Student: An arginine sits midway along a target helix, with a tryptophan two turns before it and a hydrophobic patch just beyond. The target is a DUF4240 domain-containing protein from Gammaproteobacteria, and a 67-residue minibinder lays its strands across this site.

Target: MDFFEFWNICLAMGLAKHPDDLDVLGELYHHLQKPIDSEFEFGLPPGPFFGALKTAKIVLCYANPSRDAKTAEVVASQELKDKLFAQLDGLQSYPYQIPGWDKWFKPVANSLFDGNCELASKHICVFNLVPYASTNMDQVQSFATSLPSVWAAQEYLRRTLIPQALREEILLVMCRSSQLWGLQTPHGSANIVINKTRVGFTDETKKRIKAWRNSMNLN

Starting binder: MVKEKTIKANGYTVTIWAYIDEKDPNKVLFYSIIIKKPTGKIDHKYAKDYETFEKIIKKLKKKKVIN

Predicted complex (target, then binder):
């Protein structure tokens, strides 16, 4: 199944959970003996990626979306949720104007795009392994990796993103989640980067992204 | 270039991706292996070269993950 067709059901129907994930999510919460929404924020649309995954030249891979102090504000706004659902077509710029998303993205744009958020938002896509937001995944991590949506992300990485990076069409950056993605070292390409830090980007990663931006004339 | 193979055996599903050099069709740059266990849980393996890949395959055969 095409990856964007897989997510279209959530876009079209306004679903916070992918229907294919329901059995695994149900079993997880039954096993934990916790309410279905205790670990993941299902008041948000699913976030398998943020930004134009179909056209972005810089793809940053993470474990899952973060839940933070701004999450309640977004959950309470149908307008903001509609903008997040629209992301699922893979053609929308990174949503840097949404509370919480702006807080993460502004430092990234300052560091990598001279503070030009609009330009950065066209070229940077965040790609998440697990599409559901949390504060942390410590208690659910091993079980969450068996979600059908996680398999869809792993297949997209391997069938599409890795070949694109090897053909020098994108820069693919493994951020904090490289072990969960299963891509821990660069393999015959300068376009697959392992960002070896817990937070932000190493100086080496920043230099590589800036060199890539210049070589691709992303202005 | 990528070549993909799926092996289903003993309740496991093993998918192998081999990433081939665009300029040399005999040169594999690396392998990615994903193992879907009978429990539904996913494990993955990486091999930088053919020797490492063959060691992983032999171990999977010994454990009866594949035949």
């Amino acid at each position: 199944m095409d990856f964007f067709e897989f997510w279209n059901i959530c876009l079209a129907m306004g679903l916070a959970k992918h229907p294919d994930d329901l059995d695994v999510l149900g079993e997880l919460y039954h096993h934990l003996q916790k309410p279905i929404d205790s670990e993941f924020e299902f008041g948000l649309p699913p976030g398998p990626f943020f930004g134009a995954l179909k056209t972005a030249k810089i793809v940053l891979c993470y474990a899952n979306p973060s839940r933070d102090a701004k999450t309640a504000e977004v959950v309470a706004s149908q307008e903001l949720k509609d903008k997040l659902f629209a992301q699922l077509d893979g053609l929308q710029s990174y949503p840097y104007q949404i509370p919480g998303w702006d807080k993460w993205f502004k430092p990234v744009a300052n560091s990598l795009f001279d503070g030009n958020c609009e330009l950065a938002s066209k070229h940077i896509c965040v790609f998440n392994l697990v599409p559901y937001a949390s504060t942390n995944m410590d208690q659910v991590q091993s079980f969450a990796t068996s979600l059908p949506s996680v398999w869809a992300a792993q297949e997209y990485l391997r069938r599409t993103l890795i070949p694109q990076a090897l053909r020098e069409e994108i820069l693919l950056v493994m951020c904090r989640s490289s072990q969960l993605w299963g891509l821990q070292t660069p393999h015959g390409s300068a376009n697959i980067v392992i960002n070896k830090t817990r937070v932000g980007f190493t100086d080496e990663t920043k230099k590589r992204i800036k060199a890539w931006r210049n070589s691709m004339n992303l202005n | 270039m990528v070549k993909e193979k799926t092996i289903k055996a003993n309740g496991y599903t093993v998918t192998i991706w081999a990433y081939i050099d665009e300029k040399d069709p005999n040169k594999v740059l690396f392998y990615s292996i994903i193992i879907k266990k009978p429990t539904g849980k996913i494990d993955h393996k990486y091999a930088k070269d053919y020797e490492t890949f063959e060691k992983i395959i032999k171990k999977l055969k010994k454990k009866k993950v594949i035949n």

Tutor: Those are the target's Arg158 and Trp151, and the patch is its Ile162, Pro163 and Leu166. All structures and binding effects here are computed rather than measured, and may be mistaken.

Student: The first trial is S32Q. The binder's Ser32, on strand 3, hydrogen-bonds to target Arg158. What happens?

Tutor: The predicted effect is positive, so this becomes the working design, the basis for the next comparison. Gln32 keeps that bond and adds one to target His187, probably thanks to its longer reach.

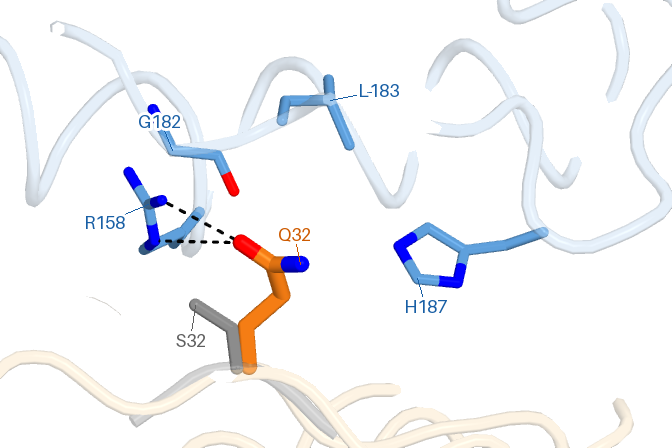
S32Q with target Arg158, Gly182, Leu183 and His187, showing the old side chain in gray, the new in orange and target residues in blue. Each close-up shows one of several predicted models, with close polar atoms joined by dashes; the text goes by what most predictions agree on, which may be fewer bonds.

Student: And Y19W? On binder strand 2, Tyr19 hydrogen-bonds to the target's Arg158 backbone and rests against Ile162 and Leu166.

Tutor: It is predicted to be severely damaging, and Tyr19 stays. The variant cannot be placed reliably on the target. Tryptophan lacks the hydroxyl and may be too bulky here.

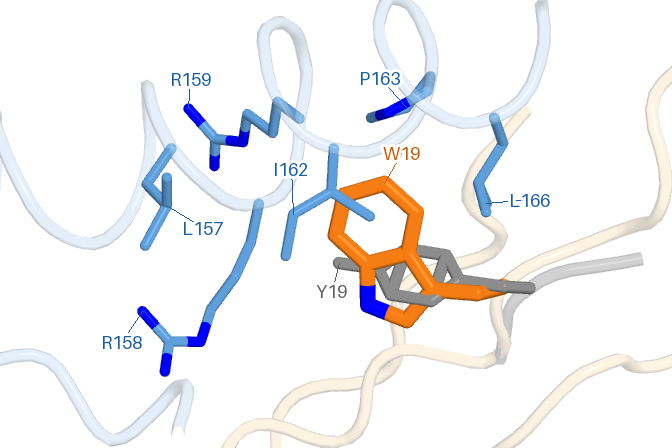
Y19W, overlaid on the earlier pose, with target Arg158, Ile162, Pro163 and Leu166.

Student: What about I34L, on strand 3, where isoleucine touches the target's Trp151, Gln154 and Arg158?

Tutor: This substitution is predicted to be advantageous and joins the working design. Leu34 keeps those partners and adds target Glu155, while binder Gln32 trades its His187 bond for one to the target's Gly182 backbone. Branching farther from the backbone may let the neighbors settle better.

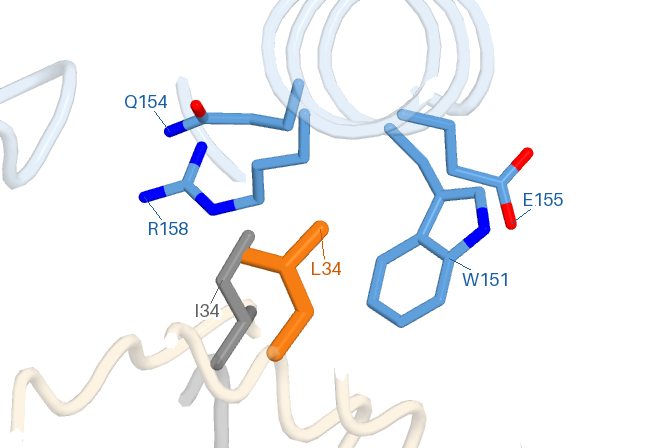
I34L with target Trp151, Gln154, Glu155 and Arg158.

Student: E4I replaces a strand 1 glutamate that forms a salt bridge with target Arg159. How does it fare?

Tutor: The predicted effect is strongly negative, so Glu4 remains. No dependable binding arrangement emerges. Isoleucine cannot pair with arginine's charge, which is the likely cost.

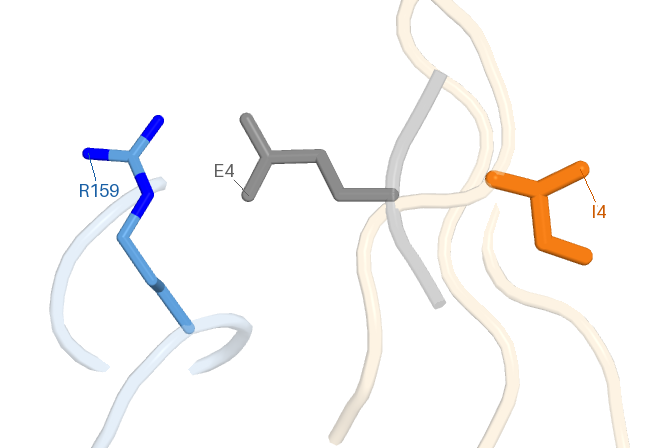
E4I, overlaid on the earlier pose, with target Arg159.

Student: What does K36R do? The binder's Lys36, on strand 3, lies against target Trp151.

Tutor: Its predicted effect is positive, and Arg36 is carried forward. The partner is still Trp151, so the contacts alone don't explain it. Perhaps the flat, charged guanidinium group suits the aromatic ring better.

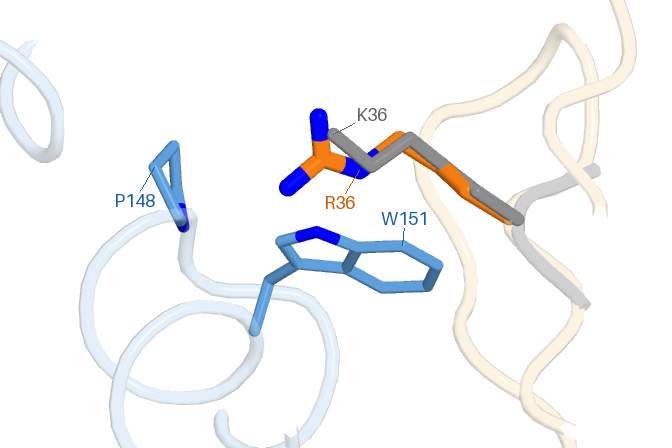
K36R with target Pro148 and Trp151.

Student: Next is W17D, on strand 2, where tryptophan covers the target's Glu155 and Arg158.

Tutor: That is predicted to be highly damaging and is dropped. The binder's placement becomes uncertain. Aspartate could in principle pair with Arg158, but losing the broad ring probably matters more.

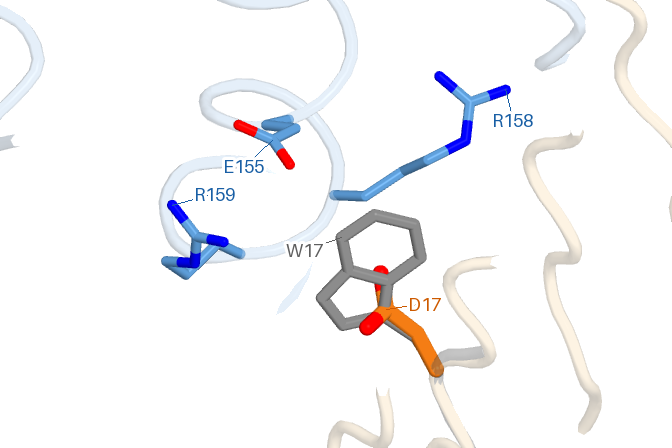
W17D, overlaid on the earlier pose, with target Glu155, Arg158 and Arg159.

Student: And K41M? Lys41, on binder strand 4, only grazes target Ser146.

Tutor: It is predicted to be tolerated, with no real gain, so the working design keeps lysine. Methionine touches target Ser142 instead, suggesting that this rim contributes little either way.

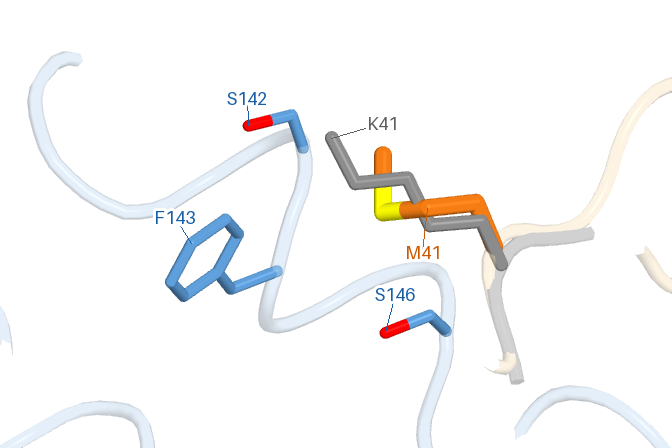
K41M with target Ser142, Phe143 and Ser146.

Student: F30N changes a strand 3 phenylalanine that contacts the target's Ile162, Leu166 and His187. What follows?

Tutor: A negative predicted effect, so Phe30 stays. Asparagine retains only His187, and binder Gln32 switches from the target's Gly182 backbone back to His187. A small polar side chain probably leaves the hydrophobic patch poorly covered.

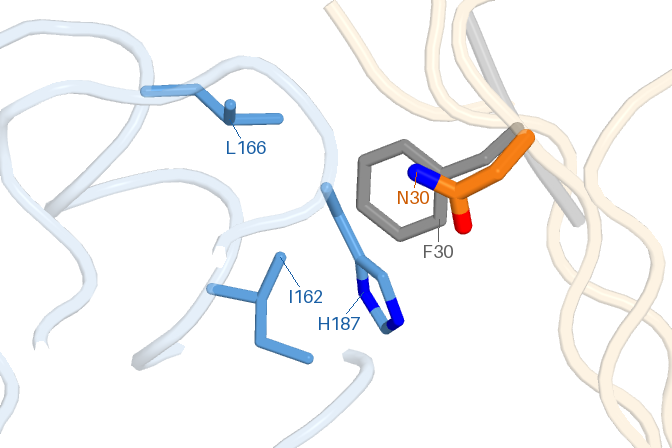
F30N with target Ile162, Leu166 and His187.

Student: What about L34F? The binder's Leu34 sits among target Trp151, Gln154, Glu155 and Arg158.

Tutor: Phenylalanine is predicted to be very damaging and is not kept. It loses Glu155, and its neighbors shift: binder Trp17 moves from target Glu155 to Trp151, and binder Phe30 leaves target Ile162. The ring may crowd the middle of the interface.

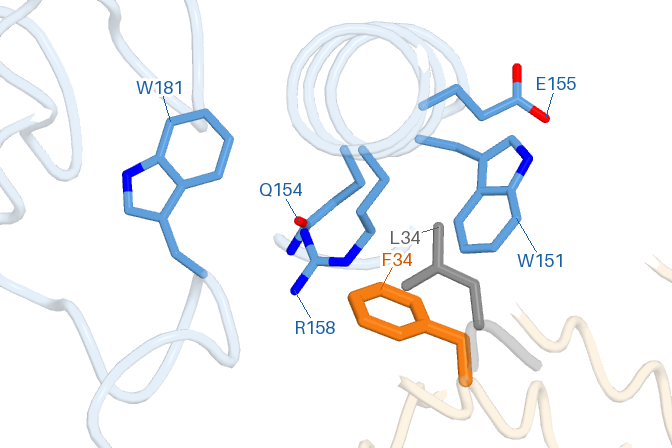
L34F with target Trp151, Gln154, Glu155, Arg158 and Trp181.

Student: K62E reverses a charge on the binder's helix, where Lys62 has no lasting contact with the target. Does it matter?

Tutor: The predicted effect is neutral, and Lys62 remains. Glutamate finds no steady partner either, presumably because it lies away from the interface.

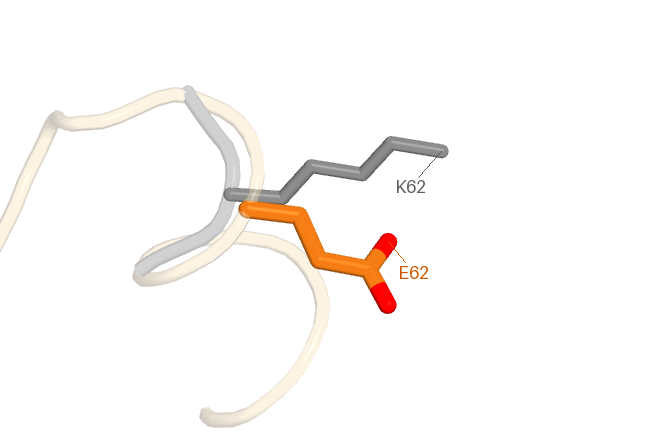
K62E, with no target residue near enough to draw.

Student: And L34S, replacing the leucine that meets target Trp151, Gln154, Glu155 and Arg158?

Tutor: Serine is predicted to be tolerated, about level with leucine, which stays. It merely brushes Arg158, but binder Trp17 gains target Arg159, and the binder's Gly40 backbone hydrogen-bonds to target Trp151. Such adjustments may offset the lost packing. Avoiding crowding seems more important here than filling space.

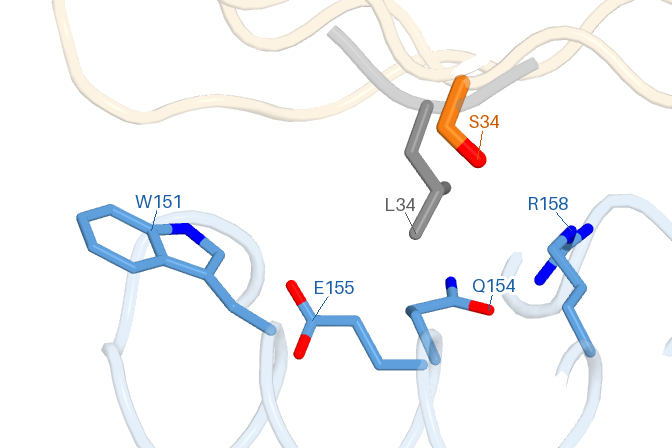
L34S with target Trp151, Gln154, Glu155 and Arg158.

Student: W17H puts a different ring where the binder's tryptophan lies over target Glu155 and Arg158. How does that go?

Tutor: The predicted effect is sharply negative, and Trp17 is retained. No trustworthy pose results. Taken with aspartate, this suggests that the position needs tryptophan's large surface.

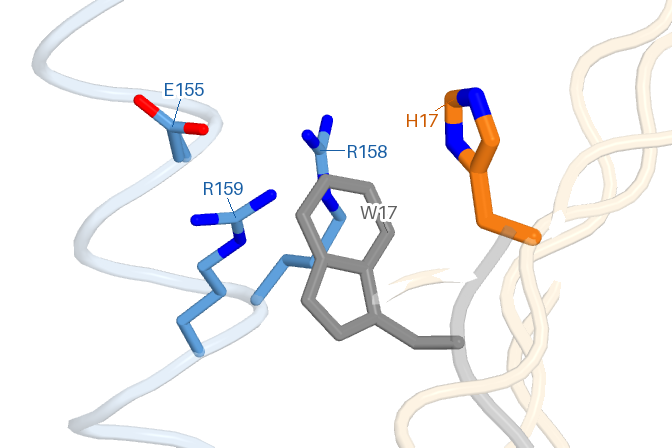
W17H with target Glu155, Arg158 and Arg159.

Student: What of R36Q, given that binder Arg36 leans on target Trp151?

Tutor: It is predicted to be damaging, so arginine stays. Glutamine still touches Trp151 but is uncharged, so a cation–π attraction may be lost.

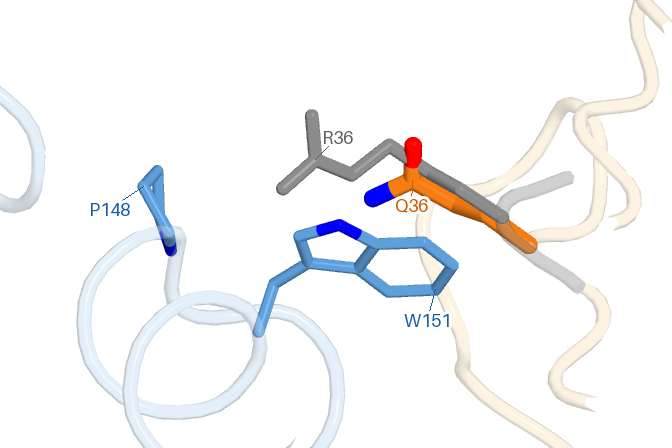
R36Q with target Pro148 and Trp151.

Student: And R36Y, replacing that same arginine beside target Trp151 with an aromatic ring?

Tutor: Here too the predicted effect is negative, and the working design is unchanged. Tyrosine touches Trp151 and hydrogen-bonds to target Glu155, while binder Leu34 loses Trp151. The new bond apparently cannot make up for that shift and the missing charge.

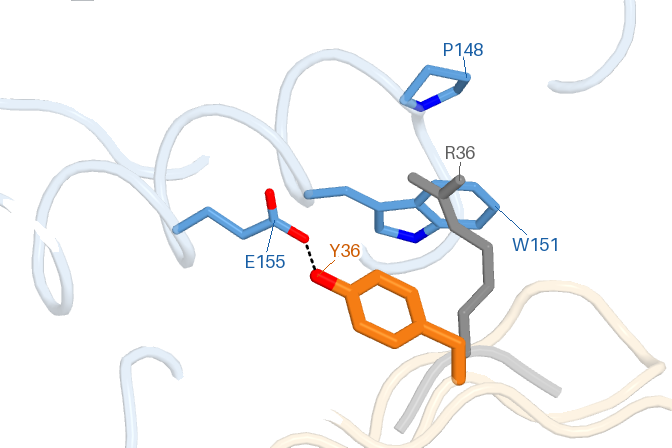
R36Y with target Pro148, Trp151 and Glu155.

Student: Y46V alters a strand 4 tyrosine resting on the target's Thr185 and His187. What is the result?

Tutor: The substitution is predicted to be tolerated, without benefit, so Tyr46 stays. Valine hardly reaches His187, and binder Phe30 loses target Ile162. The ring's contact with this target loop seems dispensable.

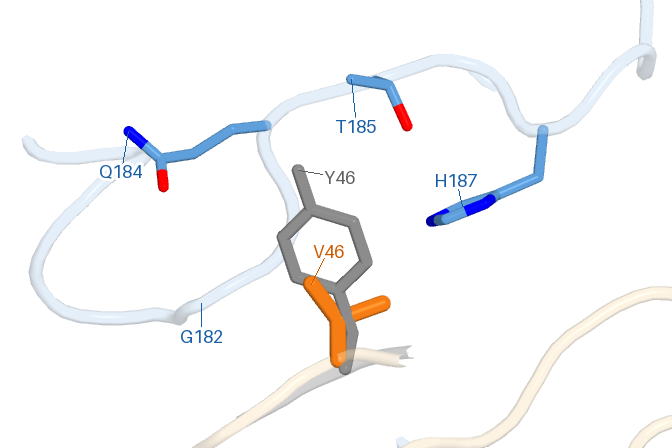
Y46V with target Gly182, Gln184, Thr185 and His187.

Student: Which design comes out best overall?

Tutor: The one carrying S32Q, I34L and K36R. Together they are predicted to be strongly advantageous over the start, and the interface is modelled with confidence.

Final binder: MVKEKTIKANGYTVTIWAYIDEKDPNKVLFYQILIRKPTGKIDHKYAKDYETFEKIIKKLKKKKVIN

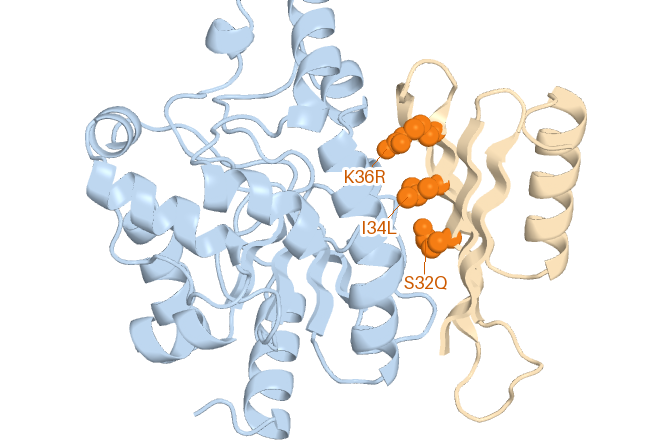
The final complex, with the target pale blue, the binder pale orange and side chains that differ from the start as orange spheres.

Student: So what does this target want from a binder?

Tutor: The predictions favor surrounding target Arg158 with a broad tryptophan at binder position 17, a tyrosine at 19 that bonds to its backbone, and a glutamine at 32 that also reaches the nearby loop. They favor glutamate at 4 opposite target Arg159, phenylalanine at 30 on the hydrophobic patch, and arginine at 36 against target Trp151. Position 34 accepts leucine or serine, while 41, 46 and 62 tolerate the substitutions tried.

They argue against smaller polar residues at 17 or 30, bulkier side chains at 19 or 34, and removing the charge at 4 or 36.